Target: Response regulator receiver domain-containing protein, from Desulfoluna.

Target sequence: MVSLLVIDDDEALLNLYRLMLKRQGYRVHTAASGETGIRMFENGDYALVITDLVMGGMSGNGVAEYIRRSEKGVIPIIGVSGTPWQADARHFDAVMEKPVSMKDLVSSIRLLVGPPLEGEVAQRSGGVLRS

Starting binder sequence: EDELILKKMEENLERFKENLKGNIDELVEFLKRDEGTSEEDRKIIVDYIKSQAKSFLKQKKEFEEFKREAERQ

Modelled complex:
Amino acid sequence: MVSLLVIDDDEALLNLYRLMLKRQGYRVHTAASGETGIRMFENGDYALVITDLVMGGMSGNGVAEYIRRSEKGVIPIIGVSGTPWQADARHFDAVMEKPVSMKDLVSSIRLLVGPPLEGEVAQRSGGVLRS
Amino acid sequence: EDELILKKMEENLERFKENLKGNIDELVEFLKRDEGTSEEDRKIIVDYIKSQAKSFLKQKKEFEEFKREAERQ
């Protein structure tokens, strides 16, 4: 089962992420702040992190930088924002503009980590994750 | 200056509106096709839509107010 970590201080959005991504077959864990998200990241194993850029407290750029410097720093990170041009692109594998299309979000997740079902690892010649 | 700011605000409003419209259409289709959708699941979707609609209306109000102030110059 592919586990996702979703970090956003918008509770209505977190609830939607849990519903929609869980029905796609992903295991979804949510955090309402960057600080909580980092604690969860340190204490769990996730295939991909989705983080909002503008949050009270630690920003999504800060979250992404922390993850990149960690022992698990190669995991894919998707940034979401109403101001996507503020993303530090060096830290993100994809950046999406809010309000986020759930279809597009699922497509990005599948591209970066593969389908949620049997064969959880996305394996492709010339793999997207290498760039 | 005011004219450039108004243009950016209008463009942001249009993008937000189109993205939200697309998201609502997707969520409505999901509700129609999912026989197992619970009352709680429907509430989650409705709450999200309400939250985003409120955000859009707030941005639109800010744009209209800014536009009104700019036109008085």

Everything reported here, structures and outcomes alike, was computed rather than measured: the rankings reflect how a model rated each interface, not a binding experiment.

**Trial 1: N23A and D34N**

Two mutations were made together in the starting binder. N23, in helix 1, used its side chain to hydrogen-bond the target's backbone at V100 and S101. D34, in the loop between the helices, formed a salt bridge with the target's R23.

N23A with D34N in the binder, compared with the starting design, produced tighter predicted binding, and the pair became the incumbent. A23 made only slight contact with the target's P99, while N34 kept a hydrogen bond to R23. Elsewhere, the binder's S51 gained a hydrogen bond to the target's D10, and the binder's D41 lost its salt bridge to R23. The contacts don't settle why this was a gain, or which mutation mattered.

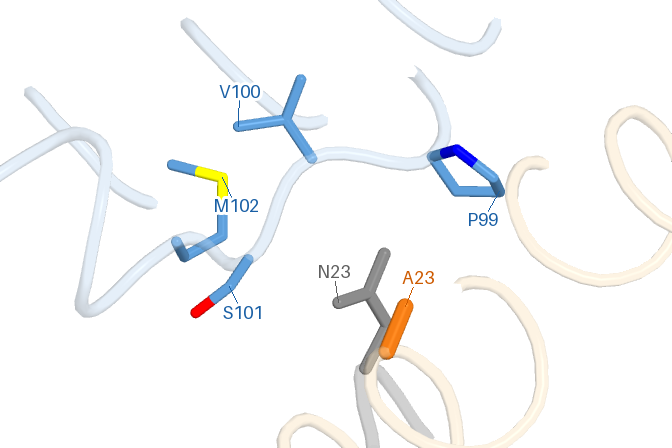
N23A in the binder, with the old side chain in gray, the new one in orange and the target's P99, V100, S101 and M102 in blue. Dashes in these pictures mark polar contacts in a single prediction; the text follows the consensus of the predictions, so the two can differ.

**Trial 2: D41V**

D41 sits in helix 2 of the binder. In the incumbent it rested against the target's L19, its salt bridge to R23 already gone.

Seemingly, the D41V variant's predicted affinity for the target was higher than the incumbent's, and V41 was carried forward. The valine stayed against L19. The likely reason is polarity: a greasy side chain suits a leucine neighbor better than a charged one with no partner.

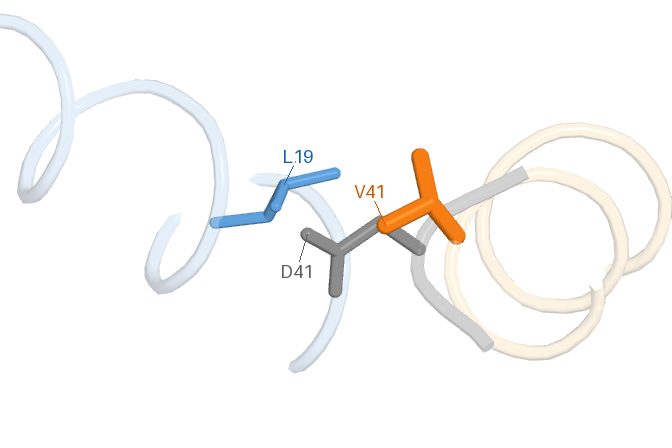
D41V in the binder, beside the target's L19.

**Trial 3: S55D**

S55, further along helix 2, had no steady contact with the target.

Where S55D was made, the binder's predicted affinity was preserved, about level with the incumbent, which stayed in place. The new aspartate put a negative charge near the target's D10, also negative. That might have been expected to cost something, but no clear penalty appeared.

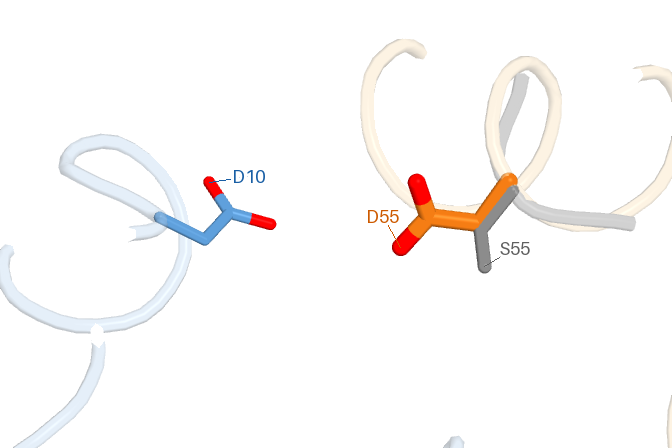
S55D in the binder, near the target's D10.

**Trial 4: F30M**

F30, near the end of helix 1, lay against the target's M20 and R23.

The F30M variant's predicted target affinity was lower than the incumbent's, so F30 was kept. M30 still met M20 but no longer R23. Methionine is greasy but has no aromatic ring, and losing the ring's contact with the arginine probably contributed.

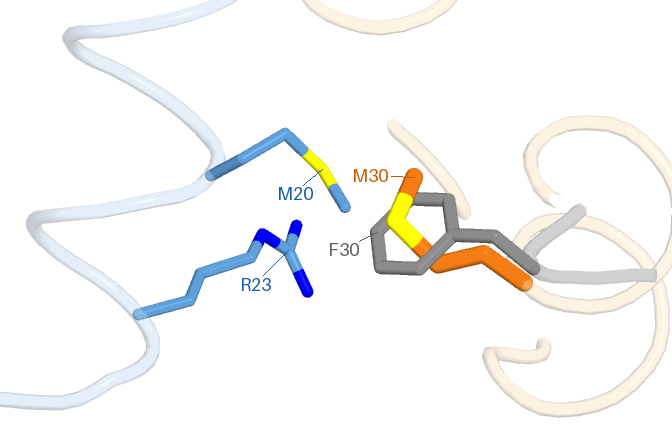
F30M in the binder, with the target's M20 and R23.

**Trial 5: E26L and L27M**

These neighbors sit in helix 1. E26's side chain hydrogen-bonded the target's S101 and the backbone of M102 and K103, and also touched S101 and M102. L27 sat against the target's L16.

E26L with L27M in the binder produced much looser predicted binding than the incumbent, which was retained. L26 held no steady target contact, whereas M27 still met L16. Leucine cannot replace glutamate's hydrogen bonds, a likely part of the loss, though the two mutations were not tested apart.

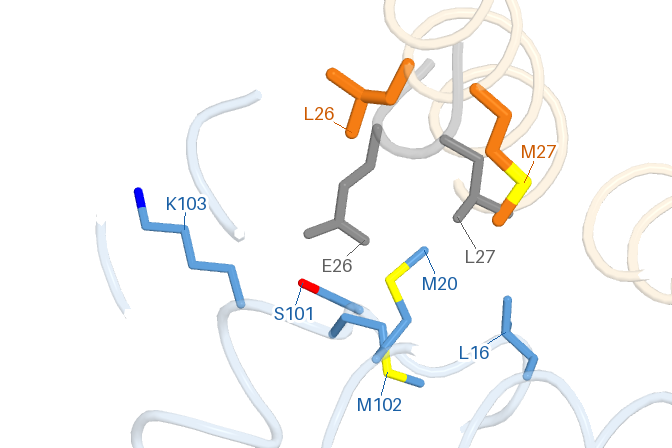
E26L and L27M in the binder, with the target's L16, M20, S101, M102 and K103.

**Trial 6: Q52D**

Q52, in helix 2, hydrogen-bonded the target's D10 and rested against its P99.

Seemingly, the Q52D variant's predicted affinity was far lower than the incumbent's, and Q52 stayed. The binder settled in a different pose, with D52 making no steady target contact. Placing a negative charge where glutamine had met D10 probably invited repulsion.

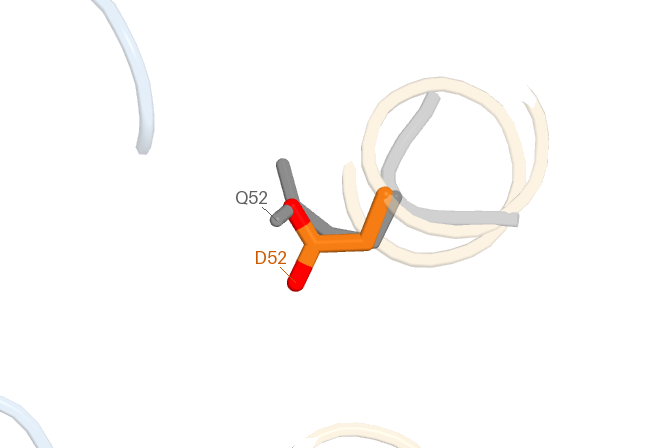
Q52D, with the old binder laid onto the new pose; no target residue is close enough to be drawn.

**Trial 7: Q52K**

The same glutamine, with the same contacts to the target's D10 and P99, was next changed to a positively charged residue.

Where Q52K was made, the binder's predicted affinity slipped a long way, and the incumbent stood. K52 did form a salt bridge with D10, but the contact with P99 was gone. As Q52D had lost that contact too, it may matter more here than charge pairing.

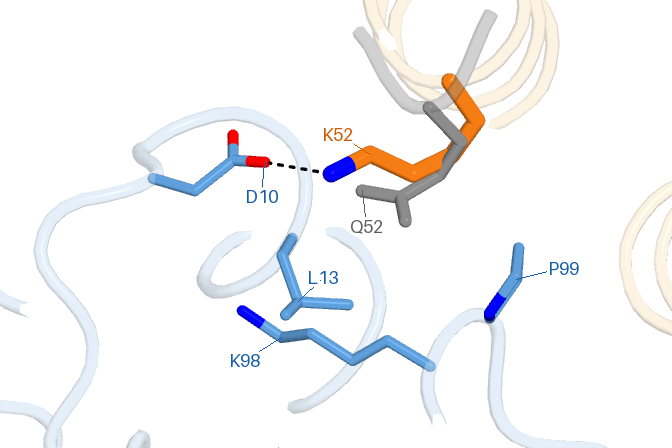
Q52K in the binder, with the target's D10, L13, K98 and P99.

**Trial 8: N12H**

N12, early in helix 1, hydrogen-bonded the target's backbone at G82 through its side chain and lay against W85.

The N12H variant's predicted target affinity was lower than the incumbent's, so N12 remained. H12 kept both contacts and added packing against G82. The contact list therefore doesn't explain the loss; histidine's greater bulk is one possibility.

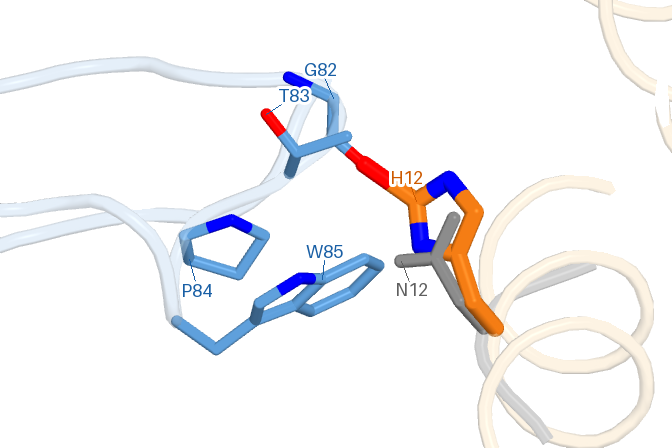
N12H in the binder, with the target's G82, T83, P84 and W85.

**Trial 9: N12L and E26M**

Two helix 1 positions changed together: N12, with its contacts to the target's G82 and W85, and E26, with its hydrogen bonds to S101 and the backbone of M102 and K103.

N12L with E26M in the binder produced far looser predicted binding than the incumbent, which was kept. L12 only grazed the target's E97, and M26 moved onto M20. Both replacements are greasy and gave up the polar contacts, a plausible cause, but the shares cannot be separated.

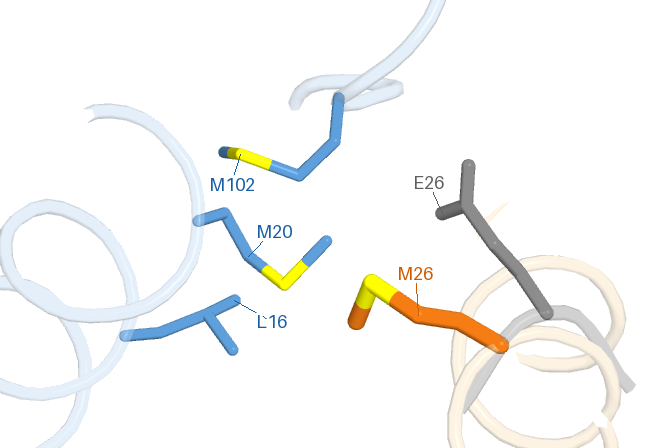
E26M, with the old binder laid onto the new pose, and the target's L16, M20 and M102.

**Trial 10: L20R and L27R**

Two helix 1 leucines were replaced: L20, which sat against the target's P99, and L27, which met L16.

Seemingly, the predicted affinity of the L20R and L27R variant was far lower than the incumbent's, and both leucines stayed. The model gave no placement reliable enough to read contacts from. Two positive charges in place of greasy side chains probably undid the packing, though neither was tried alone.

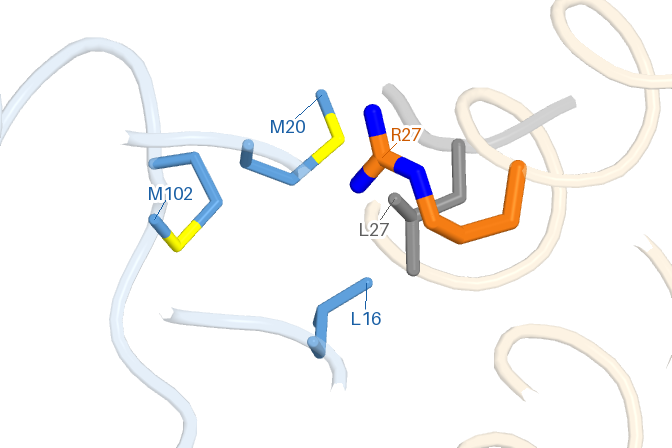
L27R in the binder, with the target's L16, M20 and M102.

**Trial 11: Y48F**

Y48, in helix 2, lay against the target's L13 and L16.

Where Y48F was made, the binder's predicted affinity slipped, and Y48 was retained. F48 held the same two leucines, while the binder's E26 lost its packing on M102. The mutation removes only a hydroxyl, which had no recorded contact with the target, so the cause remains unclear.

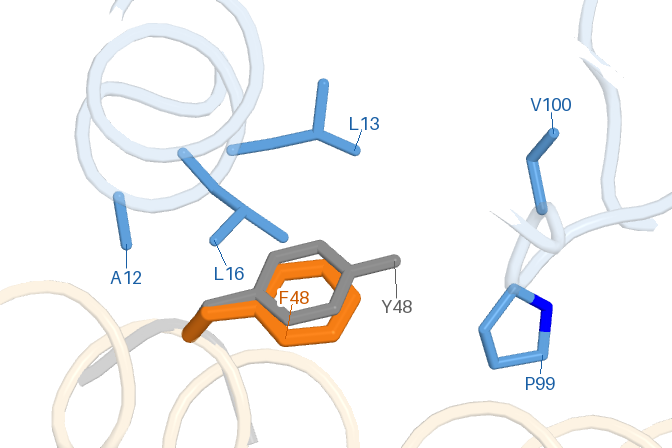
Y48F in the binder, with the target's A12, L13, L16, P99 and V100.

**Trial 12: L20I**

L20, packed against the target's P99, was changed to a residue of the same size and greasiness but a different shape.

The L20I variant's predicted target affinity was lower than the incumbent's, so L20 stayed. I20 still met P99, and A23 now did too, but L27 lost its contact with L16. Side-chain shape seems to matter here, even with polarity unchanged.

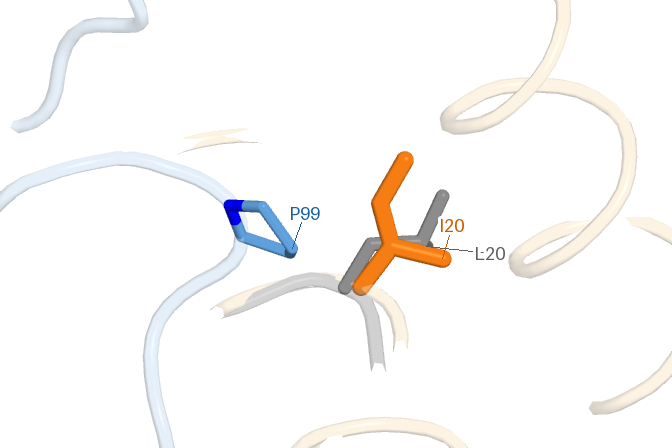
L20I in the binder, against the target's P99.

**Trial 13: A23P**

A23, introduced in the first trial, made only slight contact with the target's P99 from within helix 1.

A23P in the binder produced far looser predicted binding than the incumbent, which was kept. P23 actually touched more of the target: P99, V100 and S101. But N12 lost its hydrogen bond to the G82 backbone, and F16 and E26 lost packing. Proline fits poorly inside a helix, which probably outweighed the added contacts.

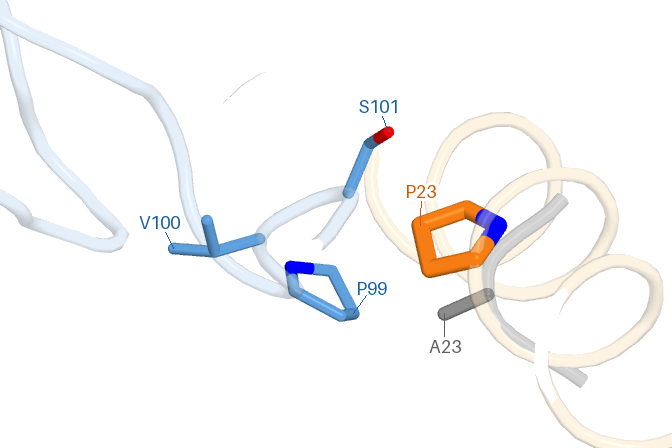
A23P in the binder, with the target's P99, V100 and S101.

**Trial 14: F30E**

F30, against the target's M20 and R23, was tried again, this time with a negatively charged replacement.

Seemingly, the F30E variant's predicted affinity was far lower than the incumbent's, and F30 stayed. E30 formed a salt bridge with R23 and still touched M20, but N34 lost its hydrogen bond to R23. The new charge pair apparently did not make up for the lost aromatic ring.

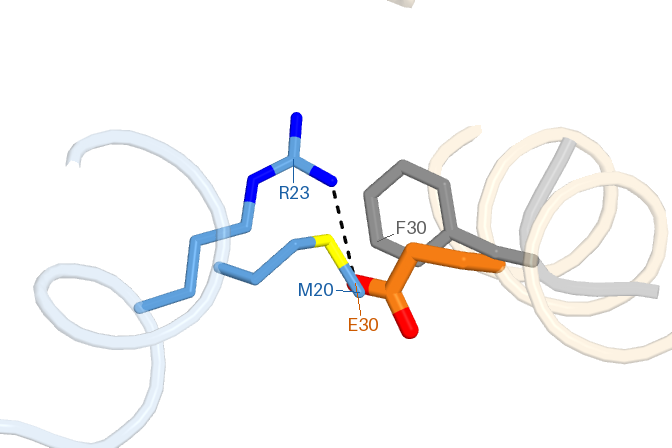
F30E in the binder, with the target's M20 and R23.

**Trial 15: I44Y**

I44, in helix 2, sat against the target's N15 and L16.

Where I44Y was made, the binder's predicted affinity slipped, and I44 was kept. Y44 still met N15 but exchanged L16 for L19. Tyrosine is much larger than isoleucine, so it may simply have been too bulky for the space.

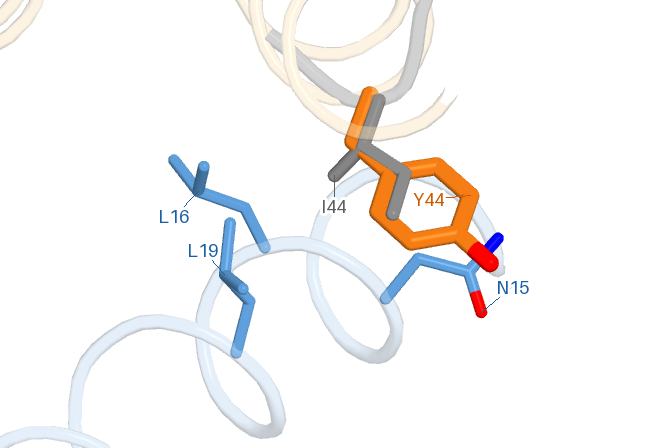
I44Y in the binder, with the target's N15, L16 and L19.

**Trial 16: Q59L**

Q59, late in helix 2, only skimmed the target's G82 and T83.

The Q59L variant's predicted target affinity was higher than the incumbent's, and L59 was carried forward. Its contacts were as slight as before, so they don't account for the gain. Leucine is greasier than glutamine, which may have helped at the edge of the interface.

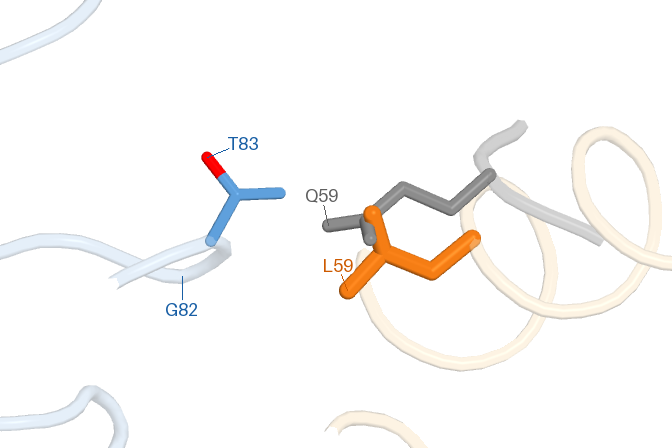
Q59L in the binder, near the target's G82 and T83.

**Trial 17: D47N**

D47, in helix 2, had a marginal contact with the target's A12.

D47N in the binder produced predicted binding equivalent to the incumbent's, which stayed unchanged. N47 brushed A12 in the same way. Removing the charge made little difference, as might be expected where the target offers it no partner.

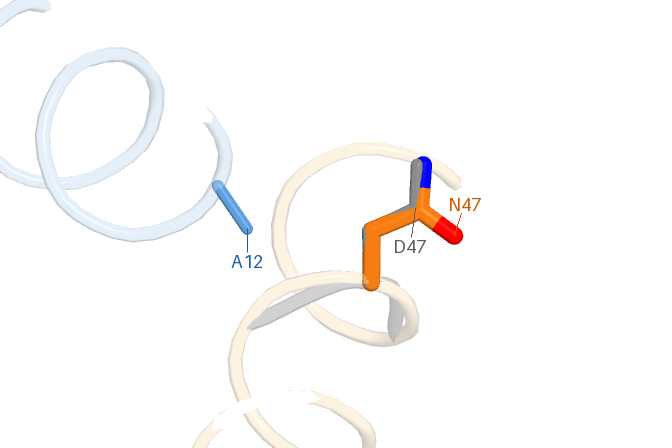
D47N in the binder, near the target's A12.

**Trial 18: N12R**

N12 still hydrogen-bonded the target's G82 backbone and lay against W85 when it was changed to a long, positively charged residue.

Seemingly, the N12R variant's predicted affinity was lower than the incumbent's, and N12 remained. R12 kept W85 but lost the hydrogen bond. The binder's K8 and M9 also came away from W85, and F16 from G82. Arginine's size probably disturbed this crowded patch.

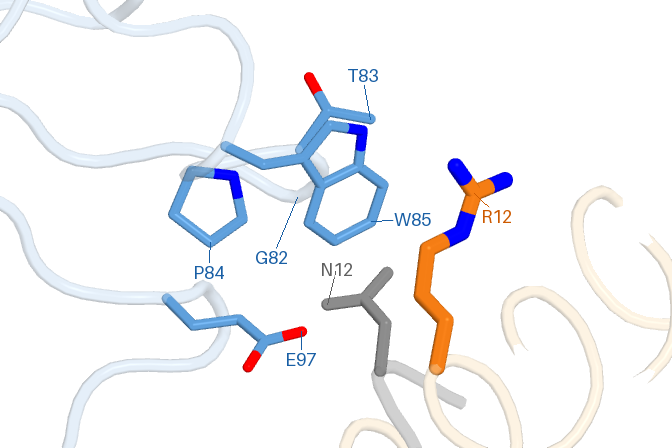
N12R in the binder, with the target's G82, T83, P84, W85 and E97.

**Trial 19: N12Q and F30W**

N12, with its G82 and W85 contacts, and F30, against the target's M20 and R23, were changed together.

Where N12Q and F30W were made, the binder's predicted affinity slipped, and the incumbent stood. W30 held both of F30's contacts, but Q12 only grazed P84 and E97. The longer glutamine evidently did not reproduce asparagine's contacts, though the pairing leaves tryptophan's own effect unknown.

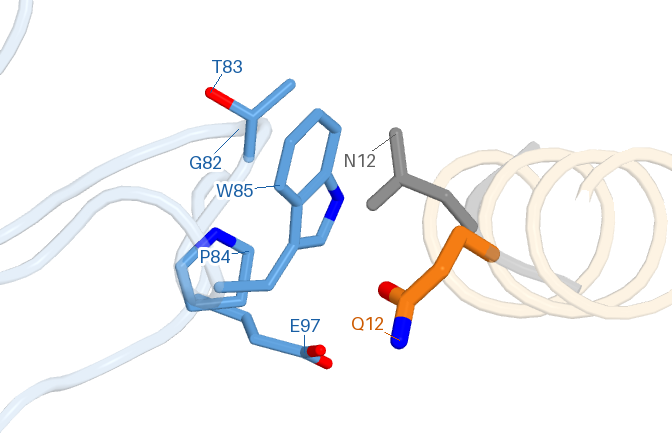
N12Q in the binder, with the target's G82, T83, P84, W85 and E97.

**The final design**

The best design overall was the incumbent from trial 16, carrying N23A, D34N, D41V and Q59L. It was predicted to bind far better than the starting binder, with a confidently modelled interface.

Final binder sequence: EDELILKKMEENLERFKENLKGAIDELVEFLKRNEGTSEEVRKIIVDYIKSQAKSFLKLKKEFEEFKREAERQ

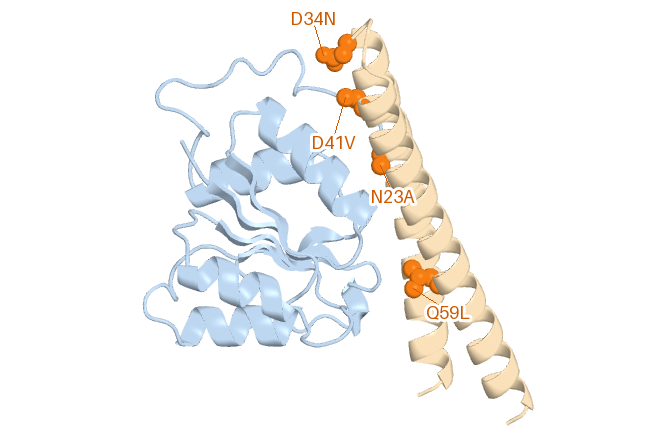
The whole final complex, with the target in pale blue, the binder in pale orange and the side chains that differ from the start as orange spheres.

**What this target wants from a binder**

The predictions favor a two-helix binder with a greasy core and a few well-placed polar contacts. In helix 1, L20 should stay leucine against the target's P99, since even isoleucine ranked lower. L27 meets L16, but it was changed only in company, so its own needs are less certain. F30 favors an aromatic ring against M20 and R23: methionine and glutamate both ranked lower, and tryptophan was never tested alone.

In helix 2, V41 suits L19, I44 suits N15 and L16 better than a bulky tyrosine does, and Y48 is best left as tyrosine beside L13 and L16.

Among the polar positions, N12 favors asparagine, which reaches the G82 backbone and W85; every replacement ranked lower, two of them alongside other mutations. Q52 favors a neutral side chain that can rest on P99, as either charge there was costly. E26 probably matters for its hydrogen bonds to the backbone of M102 and K103, but it too was changed only in pairs.

The main things to avoid are proline at position 23, charge at positions 30 and 52, and trusting a new salt bridge to repay lost packing: K52 and E30 each gained one and still ranked far lower. Positions 47 and 55 tolerated the changes tried, which makes them reasonable places to adjust other properties of the binder.